Editing a minibinder against an IrrE N-terminal-like domain-containing protein

The target was an IrrE N-terminal-like domain-containing protein from Pseudomonadota.

Target sequence: MDQLELARQHAKRLHYEAVEHGSDPWSPYQFAEDIAETLGITVERCLPGASILDGARATFDAALPLIVHEDLGTPFEQAFLVAHEIGHAVLGDGEEEEESAFQIDPARTSEVAPVGMERVVDYSRRQRREVQMDLFARELLLPRSRVFDLHVTQGQTCSEIANRLGAPFEVVAQQMLDALLLPPVPVVAAEAPVEIPLNEKQQTAACWR

Starting binder sequence: MRELNPPFIDLELLAFDSGDTRPEVREILRQAYASNEFRGLPAEELLEIIRVALRQLGIDDEDFVEEVFDDYYNN

The predicted pose of the binder on its target:
């Protein structure tokens, strides 16, 4: 229903499927590469500022499919670039053409009564897309269910999690806020996978910018 | 999952819906931080987490951060 929560559910499913297949979430760059490989996406590094990036830090080409990202920053920061581009692959960039399945539902519960809820969705489509990709990336690399367990069950702090993961404090803090303020993420049933129209689209490789 | 009290809050969604969020955000964060789960974090981290939450909502005001933090520790 909520497109933000749908993005979280897709990311959580991919995270735990990778864990089930033996990928180590505490090695975030390799973990992101493993997920991309499972989706059939090639990942390549390049020099910062390379022309293929066209001013961005990473790009996704759906036709190949290929993710290219700058070789700069910590392993977690580079993993975040890959995870963000995986979000484009999974959540789709086809909204313009067919009102993508990931388009935010204009009839959100909190806005059902207000007359302007559909305009808010229309005006913020690009903003919501960028929020969706960053939210997807944070959840993919550090799902809120894992943060909840690390903190509530195991007593870890945001600083301890950030140090172990090599992640910026802000990313872990955002996931802690989600973990403690949002309802539990439903367990994804193995027999009822969420739709992933990745390779069927073969859509434009246009950078999400 | 654990019972959360107060009601669930989606900060990303709140950021999109509000034109003026300061009074509502202050009360929402105050209620959320009263939960036992946040009390397990060091006070320094709680201050930083409040700062992160407010910046996510477009509020970059250190005095307001401290007001929200003080509300938590005085209630």
């Amino acid at each position: 229903m909520d497109q933000l929560e749908l993005a979280r559910q897709h990311a959580k499913r991919l995270h735990y499927e990778a864990v089930e297949h033996g990928s180590d979430p505490w090695s975030p760059y390799q973990f992101a590469e493993d997920i991309a490989e499972t989706l059939g996406i090639t990942v390549e590094r390049c020099l910062p500022g390379a022309s293929i990036l066209d001013g961005a830090r990473a790009t996704f080409d759906a036709a190949l499919p290929l993710i290219v990202h700058e070789d700069l920053g910590t392993p977690f920061e580079q993993a975040f670039l890959v995870a963000h581009e995986i979000g484009h692959a999974v959540l789709g960039d086809g909204e313009e053409e067919e009102e993508s399945a990931f388009q935010i539902d204009p009839a959100r519960t909190s806005e059902v009564a207000p007359v302007g809820m559909e305009r808010v969705v229309d005006y913020s489509r690009r903003q919501r897309r960028e929020v969706q990709m960053d939210l997807f990336a944070r959840e993919l690399l550090l799902p809120r269910s894992r943060v909840f367990d690390l903190h509530v069950t195991q007593g870890q702090t945001c600083s301890e999690i950030a140090n172990r993961l090599g992640a910026p404090f802000e990313v872990v803090a955002q996931q802690m806020l989600d973990a403690l303020l949002l309802p539990p993420v439903p367990v994804v049933a193995a027999e009822a996978p969420v739709e992933i129209p990745l390779n069927e689209k073969q859509q434009t490789a246009a950078c999400w910018r | 999952m654990r019972e959360l009290n107060p009601p669930f809050i989606d900060l990303e969604l709140l950021a999109f819906d509000s034109g003026d969020t300061r009074p509502e955000v202050r009360e929402i964060l105050r209620q959320a931080y009263a939960s036992n789960e946040f009390r397990g974090l060091p006070a320094e981290e709680l201050l930083e987490i409040i700062r992160v939450a407010l910046r996510q909502l477009g509020i970059d005001d250190e005095d307001f951060v401290e007001e929200v933090f003080d509300d938590y520790y005085n209630n």

All structures and changes in binding described here were predicted by computer, and none was measured in an experiment.

Trial 1 made the edits L11W/E37I in the starting binder, and the ranking stayed about the same. L11, in the binder's first helix, had rested against target L177 and L181, whereas tryptophan touched only L181. At binder loop position 37, isoleucine kept the contact with target L180, but the backbone hydrogen bond to target H151 disappeared. Some packing against target L181 and M176 was lost elsewhere, and binder E12 came near the like-charged target D178. The contacts did not explain why these losses cost so little. The starting binder remained the template, the best design so far and the basis for the next edits.

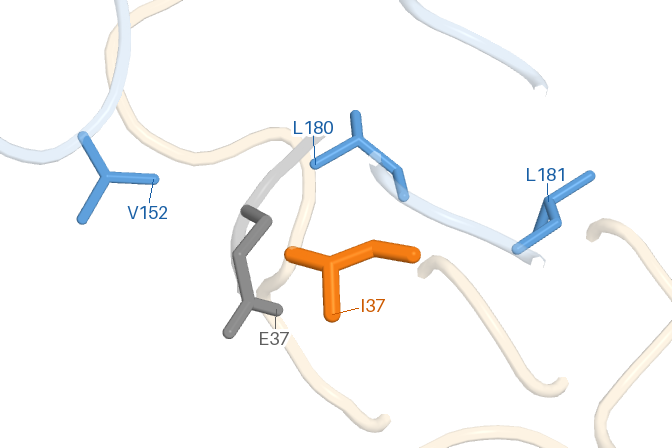
The E37I edit beside target V152, L180 and L181, with the old side chain in gray, the new one in orange and target residues in blue. Each close-up shows one of several predicted models, with close polar atoms joined by dashes; a bond that most other predictions lack is treated as absent in the text.

Trial 2 introduced L11P, and predicted binding was far weaker. The leucine had lain against target L177 and L181, but the proline variant could not be placed reliably on the target. Proline lacks leucine's reach and restricts the backbone. Since tryptophan had been tolerated here, the position probably needed a sizeable nonpolar side chain, an ordinary backbone, or both.

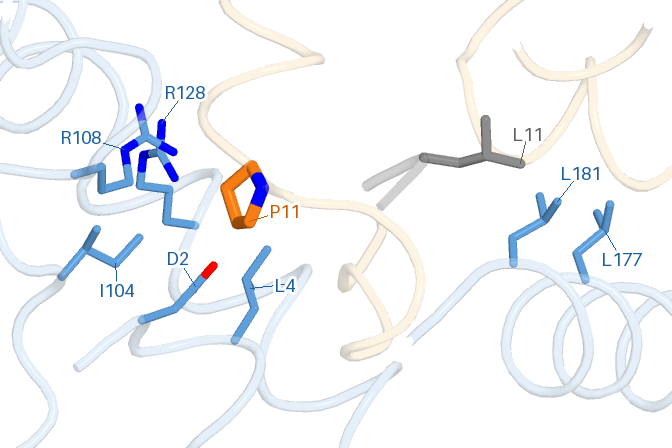
L11P laid onto the template's pose, with target residues including L4, L177 and L181.

In trial 3, E45W/I49Y ranked far worse. Both positions lay in the binder's third helix. E45 had formed hydrogen bonds to target T157 and S159 and to the backbone of C158 and S159, while also touching target F169. Binder I49 had fitted against target C158 and L177. No dependable binding arrangement emerged for the variant. Lost hydrogen bonds or crowding by the aromatic rings could each have been responsible.

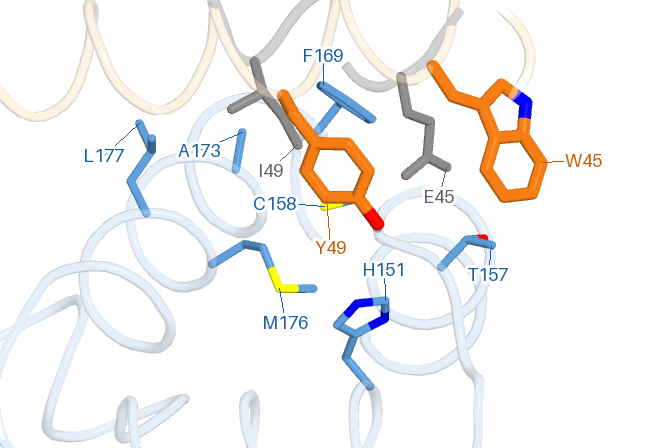
E45W/I49Y overlaid on the template's pose, among target residues including T157, C158, F169 and L177.

Trial 4 combined A32L/V52Y and gave a large predicted loss. A32, in the binder's second helix, had only grazed target L181, while V52 in its third helix had sat against target E170 and A173. The variant's position on the target was uncertain. Tyrosine may have been too large for the space where the helices met, although the added bulk at position 32 could also have interfered.

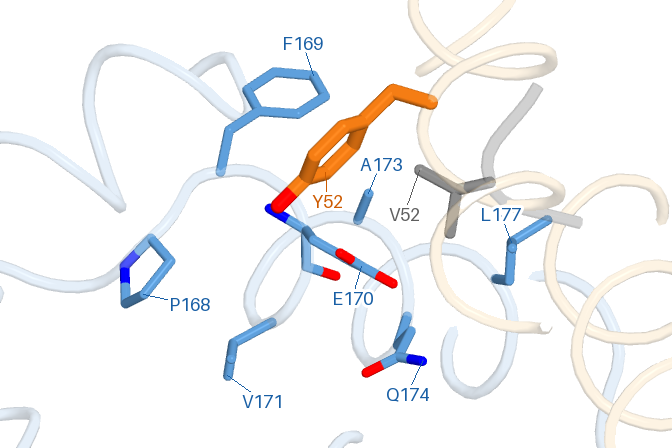
V52Y laid onto the template's pose, near target F169, E170, A173 and Q174.

Trial 5 tested F8I/P42Y, which ranked far below the template. These binder loop residues had touched separate parts of the target, F8 at L182 and P183, and P42 at T157. The prediction gave no trustworthy placement from which to read new contacts. Removing a flat aromatic ring and replacing a loop-stiffening proline were both plausible causes.

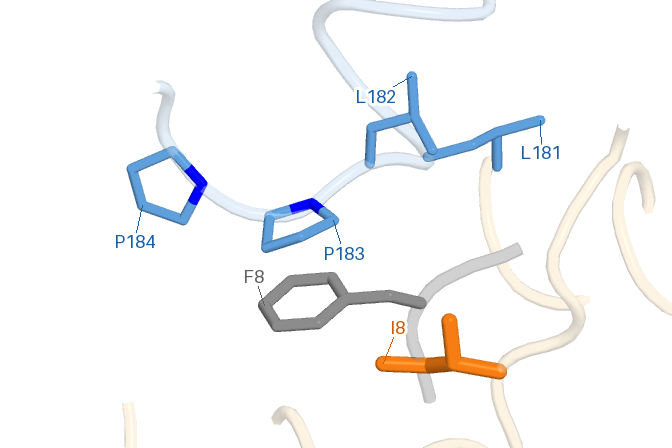
F8I overlaid on the template's pose, alongside target L181, L182, P183 and P184.

With L4F/F38Y in trial 6, predicted binding was much weaker. Binder L4, in a loop, had made no consistent contact with the target. Binder F38, also in a loop, had nestled against target L177, L180 and L181. The variant found no convincing fit. A tyrosine hydroxyl would be poorly accommodated among leucines, but the edit at position 4 could not be excluded as a cause.

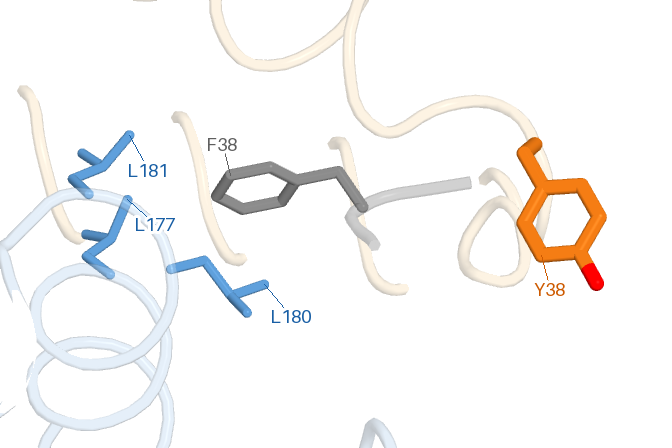
F38Y laid onto the template's pose, with target L177, L180 and L181.

Trial 7 paired F8V/D17Y, and the design ranked worse. Valine at binder position 8 lost the phenylalanine's contacts with target L182 and P183. Binder D17, a loop residue with no regular partner, became a tyrosine that only brushed target V120, and the binder shifted on the target. Together with trial 5, this suggested that small branched side chains were poor substitutes for the ring at position 8, though neither trial changed it alone.

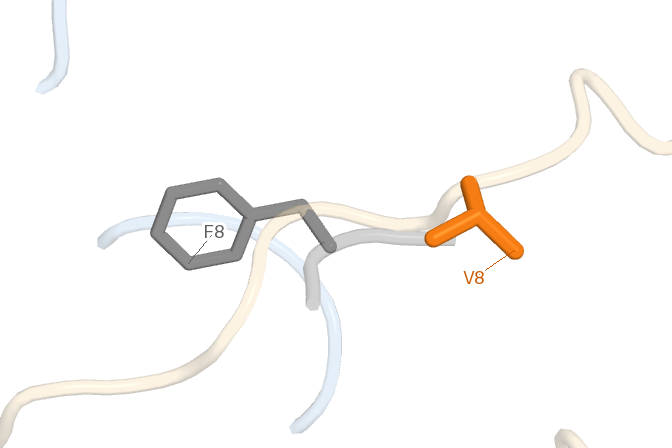
F8V, with the earlier binder laid onto the variant's pose and no target residue near enough to draw.

Trial 8 made the single edit E45M, and the result was a large predicted loss. The glutamate had hydrogen-bonded to the target segment from T157 to S159, and with methionine the binder had no well-defined placement. Methionine offers similar length but cannot stand in for a carboxylate, so nonpolar packing alone appeared insufficient here.

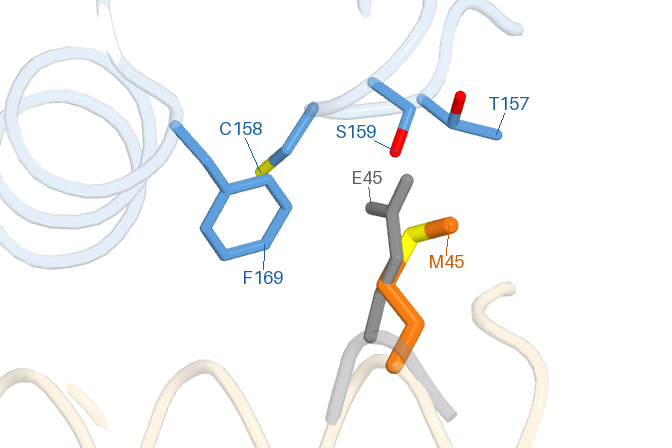
E45M overlaid on the template's pose, beside target T157, C158, S159 and F169.

In trial 9, D10W/L13K made predicted binding far weaker. Binder loop residue D10 had formed a salt bridge with target R8 and touched target L182, despite lying near the like-charged target D2. L13, in the binder's first helix, had leaned on target L4. The variant adopted a different pose, in which neither new residue held a lasting contact. The pair of edits removed both a charge partner and a nonpolar contact, and either loss might have mattered.

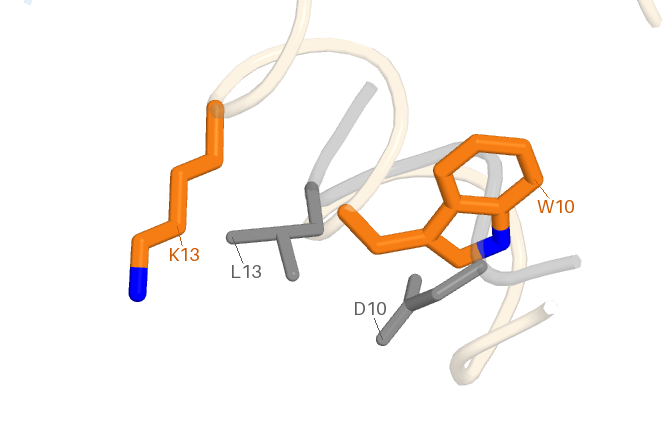
D10W/L13K, with the earlier binder laid onto the variant's pose and no target residue near enough to draw.

Trial 10 introduced E45Q/E48L and ranked much worse. In the binder's third helix, E48 had lain against target F169, next to the hydrogen bonds made by binder E45. The variant could not be positioned with confidence. Glutamine keeps glutamate's shape without its charge, which hinted that the charge at position 45 was important, although the accompanying E48L left this unproven.

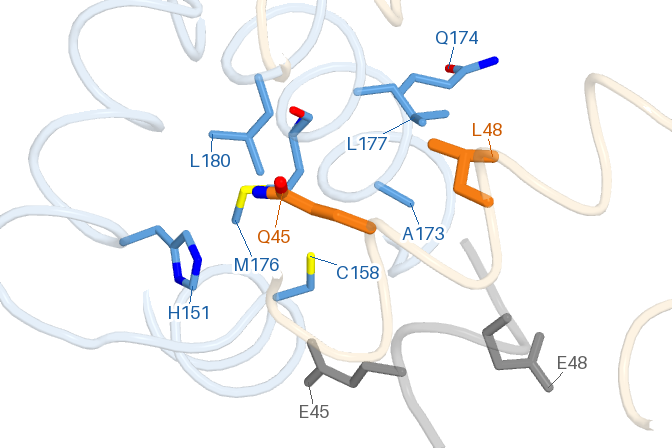
E45Q/E48L laid onto the template's pose, with target residues including C158, A173, M176 and L177.

Trial 11 tested E45S alone, and predicted binding was far weaker. No reliable complex emerged to replace the one in which the glutamate met target T157, C158 and S159. Serine can form hydrogen bonds, but it is short and neutral. Target C158 and S159 lay at the start of a helix, where exposed backbone NH groups commonly welcome a negative charge. A need for a carboxylate at that spot would fit every replacement tried.

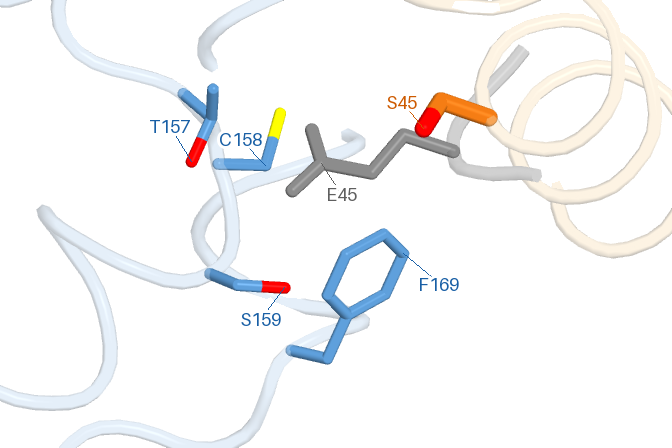
E45S overlaid on the template's pose, next to target T157, C158, S159 and F169.

Trial 12, E12A/E45Y, brought a large predicted loss. E12, in the binder's first helix, had made a salt bridge with target R138, which alanine could not form. Tyrosine at position 45 removed the carboxylate facing target C158 and S159, and the variant's placement was unresolved. Because single edits at position 45 had been so costly, this trial said little about E12 itself. The template was still the starting binder.

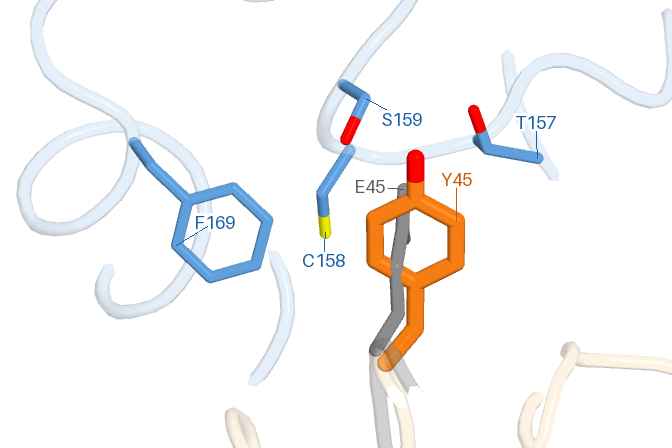
E45Y laid onto the template's pose, with target T157, C158, S159 and F169.

Trial 13 made the single edit S35R, and predicted binding was stronger. The serine, in a binder loop, had made no persistent target contact, whereas arginine formed a hydrogen bond to the backbone of target L180. Its long side chain probably reached a carbonyl that serine could not. The backbone of binder R39 also gained a hydrogen bond to target H151. Meanwhile, binder F38 lost contact with target L177 and L181, and binder L41 with target M176, but the new hydrogen bonds apparently outweighed this. S35R was carried into the template.

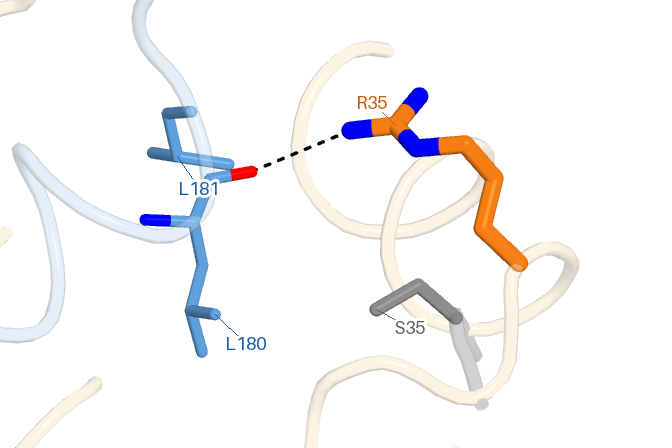
S35R beside target L180 and L181.

Trial 14 added F8Y/L41F to that template, and the design ranked better. Binder F8 had by then been touching target L181, L182 and P183, and tyrosine kept those contacts while extending to P184. Binder loop residue L41 had met target H151 and T157, whereas phenylalanine lay against H151, M176 and L180. Elsewhere, binder E37 gained contact with target V152, and binder Q56 with target Q174. The larger side chains seemed to cover these mostly nonpolar surfaces more fully, but neither edit could be credited alone. Both joined the template.

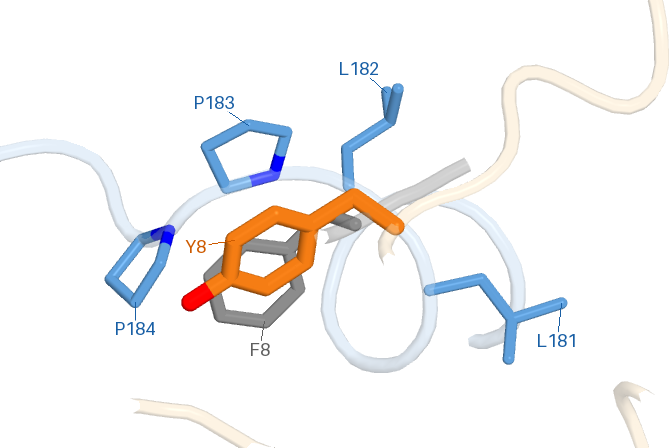
F8Y alongside target L181, L182, P183 and P184.

Trial 15 applied F16L/E37K, and predicted binding was weaker. F16, in the binder's first helix, had rested on target R128 and V131, while leucine touched target Y123 instead. Binder E37 had contacted target F148 and V152 and made a backbone hydrogen bond to target H151. Lysine exchanged these for a hydrogen bond to the backbone of target L180, and binder Q56 lost contact with target Q174. The new interactions probably failed to repay those given up, though the cost could not be assigned to either edit. Neither was kept.

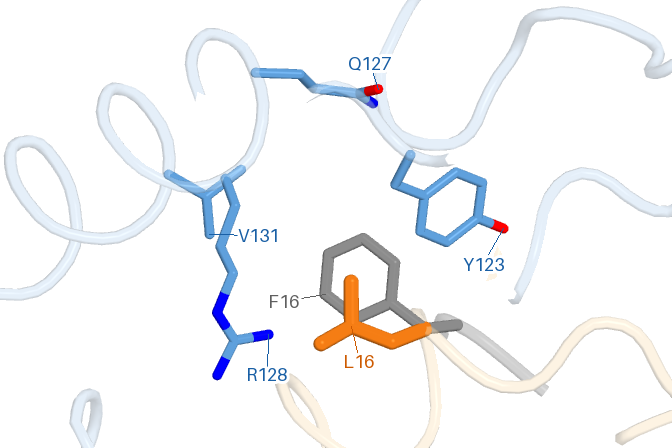
F16L with target Y123, Q127, R128 and V131.

The best design overall came from trial 14 and carried F8Y/S35R/L41F. It ranked far better than the starting binder, and its interface was predicted with confidence.

Final binder sequence: MRELNPPYIDLELLAFDSGDTRPEVREILRQAYARNEFRGFPAEELLEIIRVALRQLGIDDEDFVEEVFDDYYNN

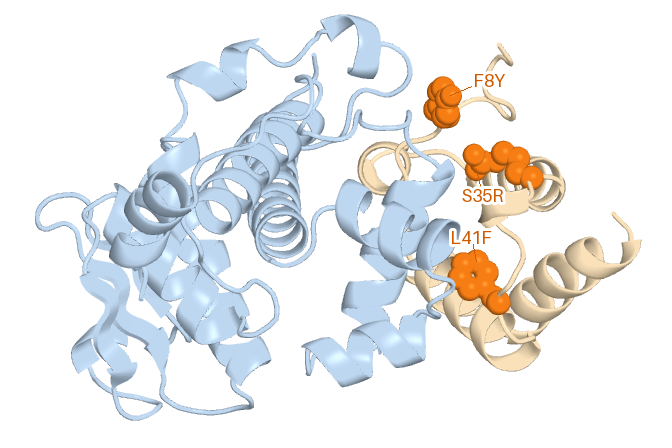
The whole final complex, with the target in pale blue, the binder in pale orange and the side chains that differ from the start as orange spheres.

The predictions most clearly favored glutamate at binder position 45, hydrogen-bonded to target C158 and S159. They also favored nonpolar coverage of the target from M176 to P184. In the best design, the binder supplied this through aromatic rings at positions 8, 38 and 41 and the aliphatic side chains of I9, L11, L29, I49 and A53. Arginine was preferred over serine at binder position 35, where it reached the backbone of target L180. Backbone hydrogen bonds joined binder I9 to target L181, and binder E37 and R39 to target H151.

With less certainty, since the evidence came from paired edits, the predictions favored keeping binder D10 and E12 opposite target R8 and R138, binder L13 against target L4, and binder F16 against target R128 and V131. Similarly tentative changes to avoid were small branched residues at binder position 8 and tyrosine at 38, 42, 49 or 52. The firmest predicted penalties were for proline at binder position 11 and for giving up the carboxylate at position 45.